# Reading an antibody interface with a bacterial HMA domain

Target, a bacterial HMA domain-containing protein: MTVELNISGMSCGHCEKAVKSALKSVAGVENAEVNLQQGTATVEGNADVQALIQAVTEEGYGATVRN

Starting antibody Fv: VH: QVQLQESGPGLVKPSETLSLTCTVSGGSISDDDYDWGWIRQPPGKGLEWIGSIASSGVTEYNPSLKSRVTISVDTSKNQFSLKMNSMTAADTAVYYCAREGGIIIKFGRRRYVPFFDYWGQGTLVTVSS VL: QSALTQPPSVSGAPGQRVAISCTGSSANIGARIVIHWYQQLPRTAPKLLIYGGSNRASGVPDRFSGSQSGTSASLVITGLQPEDEADYFCQSYDFRENASVFGTGTKVTVL

The site centres on target His14, the helical residues Lys17, Lys20 and Ser21, and Glu59 on another helix. At the start, aspartates in CDR-H1 pair with the lysines, CDR-H3 reaches across His14, Ser21 and Glu59, and CDR-L3 also meets His14.

Every structure and change in binding described here is predicted, not measured. Antibody residues are labelled VH or VL and numbered sequentially along each chain; unlabelled residues are the target's. Each mutant is compared with the template, the best design so far, which stays unless bettered.

## Mutant 1

Is VH D32F/I104S/R109F harmful or helpful to the complex?

Result: Predicted to be harmful. In the template, VH Asp32 pairs with Lys20, VH Ile104 rests on Ser21, and VH Arg109 hydrogen-bonds to the Glu59 backbone. The mutant has no reliable pose, perhaps because phenylalanine can reproduce neither polar interaction.

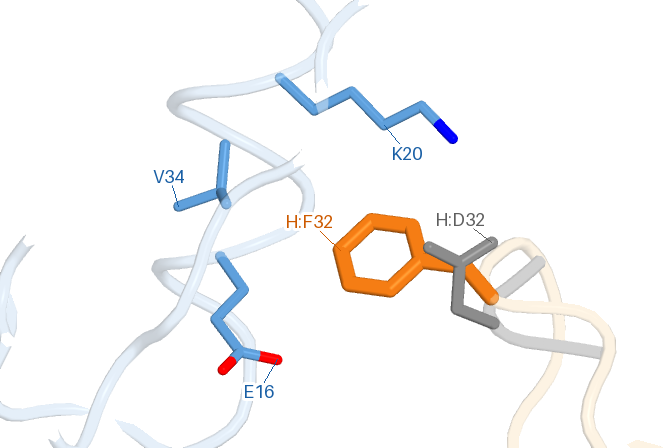
VH D32F, old side chain gray and new orange, with target Glu16, Lys20 and Val34 in blue. These views use one predicted model apiece and draw its polar contacts as dashes; the text goes by what most predictions agree on, which may be fewer bonds.

## Mutant 2

Does VH E60D/R110T/Y112F improve recognition of the target?

Result: No, predicted recognition worsens. VH Arg110 lies against Ser21 and Ala22, hydrogen-bonds to Ser25 and forms a salt bridge with Glu59. Threonine probably cannot span that patch, although the mutant's contacts are uncertain.

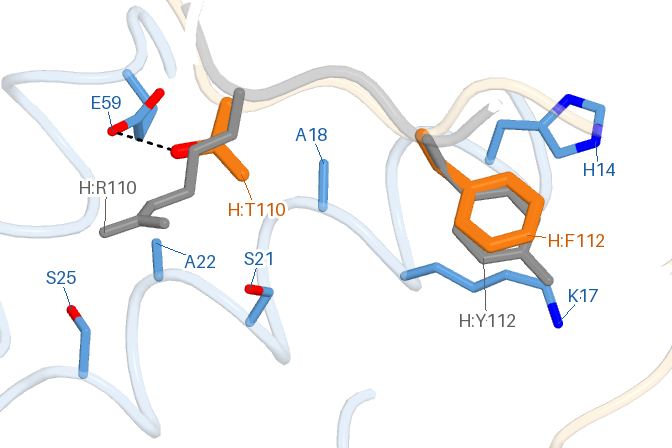
VH R110T/Y112F with target His14, Lys17, Ser21, Ser25 and Glu59.

## Mutant 3

What binding is expected from VH D35W/R109Y/Y112E, relative to the template?

Result: Likely impaired. VH Asp35 pairs with Lys17, while VH Tyr112 covers His14 and Lys17. No dependable pose emerges; removing both a countercharge and an aromatic neighbour from one lysine may be costly.

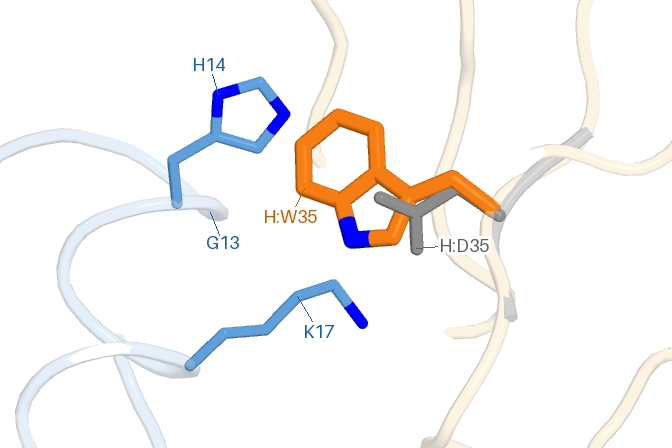
VH D35W overlaid on the template's pose, with target Gly13, His14 and Lys17.

## Mutant 4

How would VH K106Y with VL A57P/N98H change engagement with the target?

Result: Predicted engagement is about unchanged. VH Tyr106 gives up the lysine's salt bridge to Glu59, VL His98 newly hydrogen-bonds to Ser11 and touches Cys12, and VL Pro57 makes no lasting contact. The pose shifts: VH Glu60 engages Cys12 and His14, while VH Asp32 and VH Val58 lose their partners. Gains and losses plausibly cancel, and the template stays.

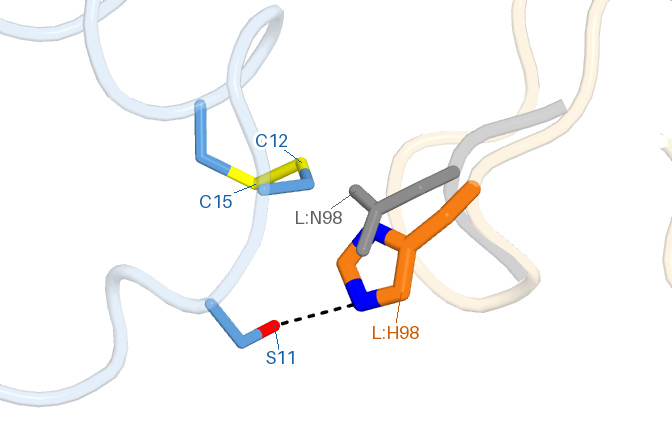
VL N98H with target Ser11, Cys12 and Cys15, the template overlaid on the mutant's pose.

## Mutant 5

Is VH D33E/R109N/R110V/Y112Q bad news for binding?

Result: Yes, the prediction is bad news. D33E keeps the charge that pairs with Lys20, but both arginines contacting Glu59 go, as does the ring against His14. With the new pose unresolved, those CDR-H3 losses are only suspects.

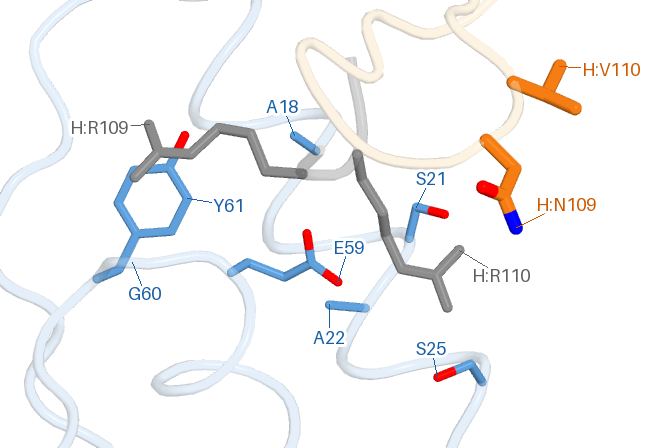
VH R109N/R110V overlaid on the template's pose, with target Ser21, Glu59 and Tyr61.

## Mutant 6

Does VH D32E/E60N/K106Q/R110D harm or help the complex?

Result: It is expected to harm it. VH Lys106 and VH Arg110 both offer positive charge to Glu59. Neutralizing one and reversing the other could turn attraction into repulsion, though no trustworthy structure shows this.

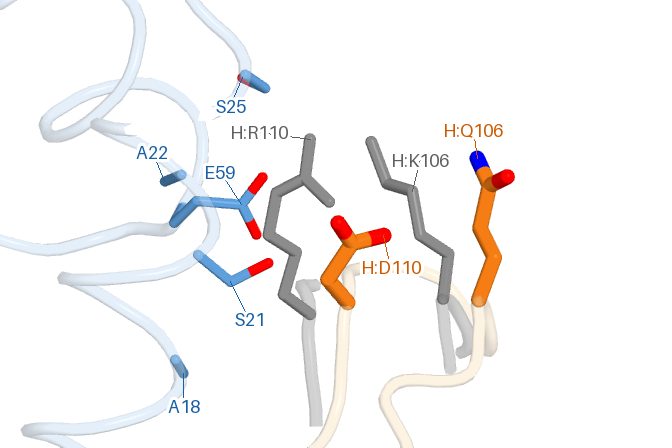
VH K106Q/R110D overlaid on the template's pose, with target Ser21, Ser25 and Glu59.

## Mutant 7

Does VH V58S/E60Q with VL F95Y confer better recognition?

Result: No; predicted recognition is essentially unaffected. VH Ser58 only grazes Leu36, where valine packed, VH Gln60 remains marginal, and VL Tyr95 finds no steady partner. Hydrogen bonds from the VH Asp32 backbone to Lys17 and from VH Glu100 to His14 also disappear, suggesting these contacts are dispensable.

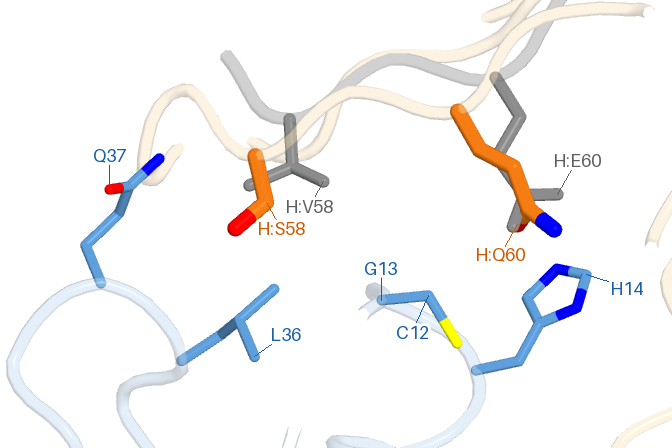
VH V58S/E60Q with target Cys12, His14, Leu36 and Gln37.

## Mutant 8

How is VH R109M/R110A/Y112F with VL Y93H expected to compare with the template?

Result: Binding is likely impaired. Alanine removes most of VH Arg110's reach, and both tyrosines touching His14 change, including VL Tyr93, which hydrogen-bonds to it. Either region could be responsible, and the mutant cannot be placed confidently.

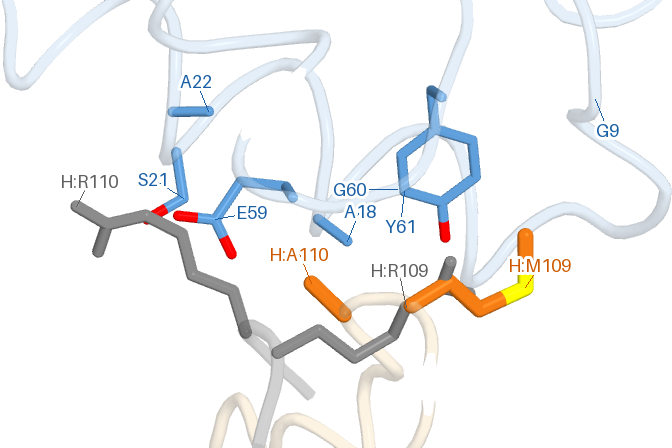
VH R109M/R110A with target Gly9, Ala18, Glu59 and Tyr61.

## Mutant 9

How would VH V58T/E100Y/I104T/P114S alter engagement?

Result: It weakens predicted engagement. VH Glu100 hydrogen-bonds to His14 and VH Pro114 presses against it. A bulky tyrosine and the loss of proline's rigidity might reshape CDR-H3, but the resulting arrangement is uncertain.

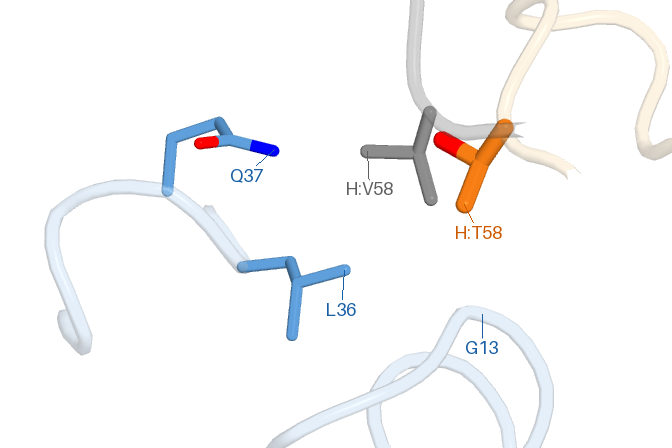
VH V58T with target Gly13, Leu36 and Gln37.

## Mutant 10

Would VH D33M/I104Q/R110K be bad news for binding?

Result: Yes, as modelled. Methionine cannot keep VH Asp33's salt bridge to Lys20, glutamine makes the neighbour of Ser21 polar, and lysine lacks arginine's broad hydrogen-bonding group. No clear pose results; keeping a positive charge at VH 110 seems insufficient here.

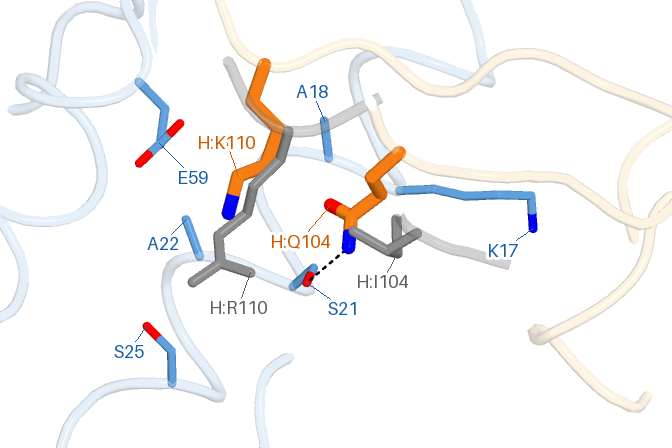
VH I104Q/R110K with target Lys17, Ser21, Ser25 and Glu59.

## Mutant 11

Is VH D35S/Y112V with VL Y93R harmful or helpful?

Result: Computed to be harmful. The mutations remove a countercharge for Lys17 and both aromatic rings against His14. That plausibly undermines the centre of the site, though the new contacts cannot be established.

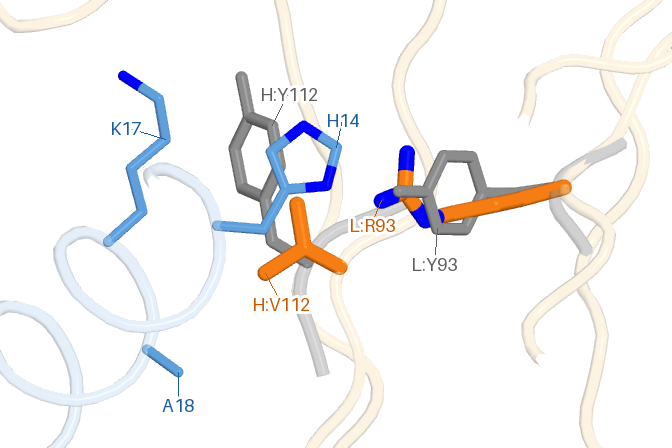
VH Y112V and VL Y93R overlaid on the template's pose, with target His14, Lys17 and Ala18.

## Mutant 12

Does VH I104F/R109K/R110L improve recognition?

Result: Yes, predicted recognition improves greatly. Where isoleucine packed only against Ser21, VH Phe104 also covers Lys17 and Ala18. VH Lys109 trades arginine's Glu59 contacts for a hydrogen bond to the Gly9 backbone and packing against Gly60 and Tyr61. VH Leu110 surrenders the salt bridge but nestles against Ala18 and Glu59, its backbone hydrogen-bonding to Glu59 and Tyr61.

Elsewhere, VH Lys106 gains a hydrogen bond to the Glu58 backbone, and VH Val58 leaves Leu36. Nonpolar cover for small Ala18, bordered by backbone bonds, may explain the gain, but no mutation can be credited alone. All three enter the template.

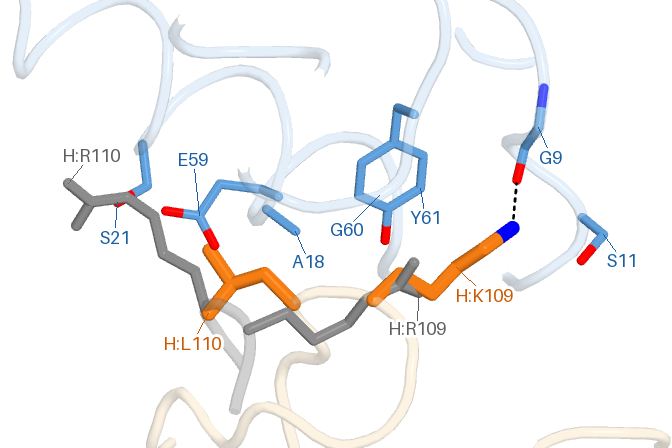
VH R109K/R110L with target Gly9, Ala18, Glu59, Gly60 and Tyr61.

## Mutant 13

What binding is expected from VH E60D/G101A/F107I, relative to this template?

Result: Likely improved. VH Asp60 just brushes His14, where glutamate also brushed Gly13. The other two positions make no steady target contact before or after, so contacts do not explain the gain. All three mutations are kept.

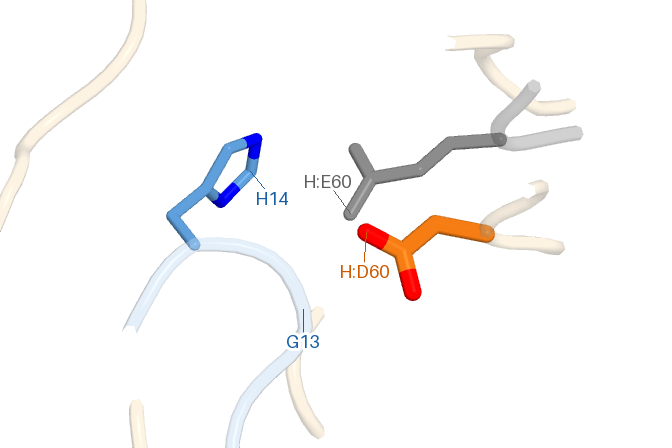
VH E60D with target Gly13 and His14.

## Mutant 14

How would VH K109M/Y112E with VL N98F change engagement?

Result: It sharply weakens predicted engagement. VH Met109 still lies against Gly60 and Tyr61 but loses the Gly9 hydrogen bond. VH Glu112 keeps tyrosine's neighbours and hydrogen-bonds to His14, while VL Phe98 turns glancing contact with Ser11 and Cys12 into packing. The lost bond, or the cost of burying a carboxylate in place of a ring, may outweigh these additions.

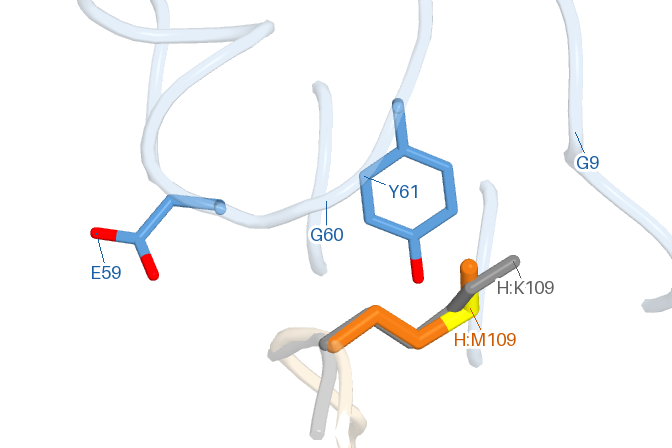
VH K109M with target Gly9, Glu59, Gly60 and Tyr61.

## Mutant 15

Is VH F104L/K106Y/L110R with VL N98D bad news for binding?

Result: Yes, the prediction is very bad news. Both side chains covering Ala18 change, and the charge VH Lys106 offers Glu59 is removed. No reliable pose remains. K106Y was tolerated in mutant 4, which tentatively points to the other mutations, although that template differed.

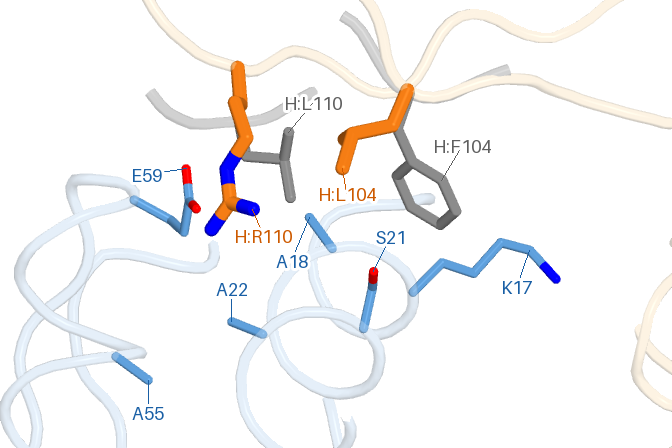
VH F104L/L110R overlaid on the template's pose, with target Lys17, Ala18, Ser21 and Glu59.

## Mutant 16

Is VH D32K/D35Y with VL Y93F harmful or helpful?

Result: Predicted to be very harmful. VL 93 keeps a ring that could meet His14, but the acidic partners of Lys20 and Lys17 vanish, one becoming positive. Lost charge complementarity is a plausible cause, though the pose is undetermined.

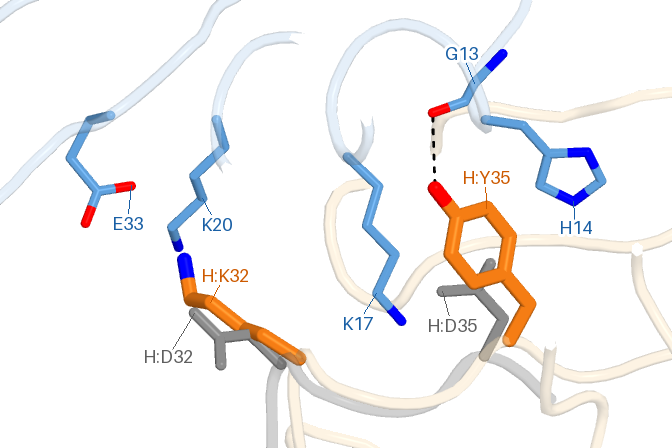
VH D32K/D35Y with target His14, Lys17, Lys20 and Glu33.

## Mutant 17

Does VH V58N/V113A with VL N98S/A99I confer better recognition?

Result: Yes, predicted recognition improves. VL Ser98 hydrogen-bonds to the backbone of Gly13, in a loop that asparagine only skimmed. A short hydroxyl side chain may suit this spot, though the other mutations, which make no steady target contact, could help indirectly. All four join the template.

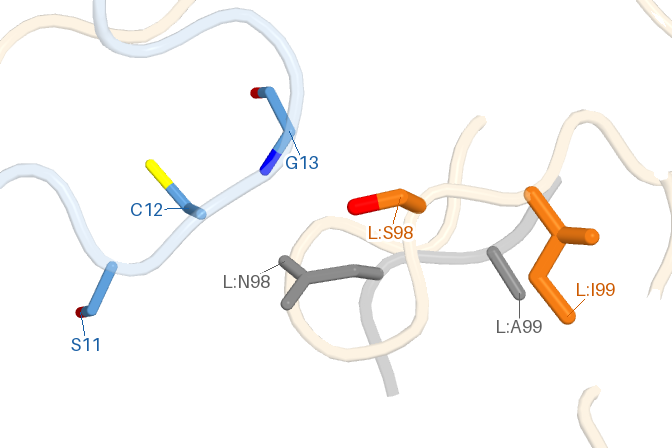
VL N98S/A99I with target Ser11, Cys12 and Gly13.

## Mutant 18

How is VH D32T/D60L/L110F expected to compare with the template?

Result: Binding is likely much impaired. Replacing VH Asp32 removes a like charge near Glu33, but also the partner of Lys20. VH Asp60 has little contact to lose, whereas phenylalanine may fit poorly where VH Leu110 meets Ala18 and Glu59. Without a dependable pose, these remain inferences.

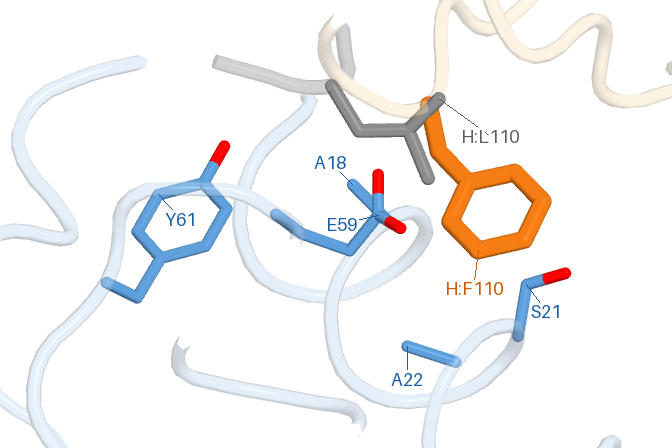
VH L110F with target Ala18, Ser21, Glu59 and Tyr61.

## What the target wants

The best design is mutant 17, predicted to bind far better than the start. It carries VH V58N/E60D/G101A/I104F/F107I/R109K/R110L/V113A and VL N98S/A99I.

Final sequence: VH: QVQLQESGPGLVKPSETLSLTCTVSGGSISDDDYDWGWIRQPPGKGLEWIGSIASSGNTDYNPSLKSRVTISVDTSKNQFSLKMNSMTAADTAVYYCAREAGIFIKIGKLRYAPFFDYWGQGTLVTVSS VL: QSALTQPPSVSGAPGQRVAISCTGSSANIGARIVIHWYQQLPRTAPKLLIYGGSNRASGVPDRFSGSQSGTSASLVITGLQPEDEADYFCQSYDFRESISVFGTGTKVTVL

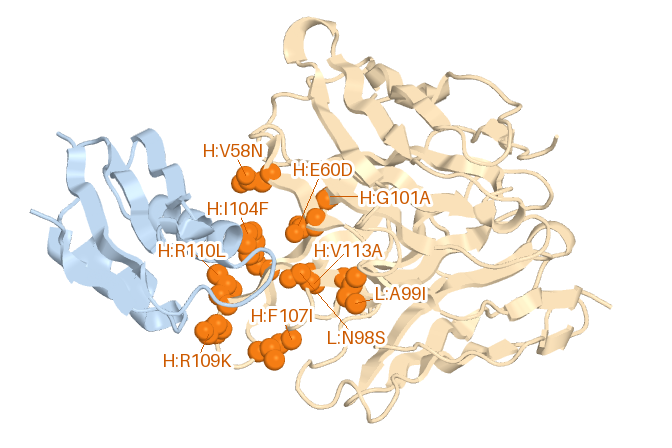
The final complex, target pale blue and antibody pale orange, with side chains changed from the start as orange spheres.

The predictions favor a CDR-H3 that covers Ala18 and its neighbours with aromatic VH Phe104 and aliphatic VH Leu110. Lysines border this patch, VH Lys106 reaching Glu58 and Glu59, and VH Lys109 the Gly9 backbone. They also favor acids at VH 32 and VH 35 for Lys20 and Lys17, the rings of VH Tyr112, VH Pro114 and VL Tyr93 around His14, and small, polar VL Ser98 beside Gly13.

They argue against removing those acids, stripping the rings from His14, or disturbing the phenylalanine and leucine over Ala18. VH 58 and VH 60 appear more tolerant. Because mutations always come in groups here, these preferences are best trusted as a combination.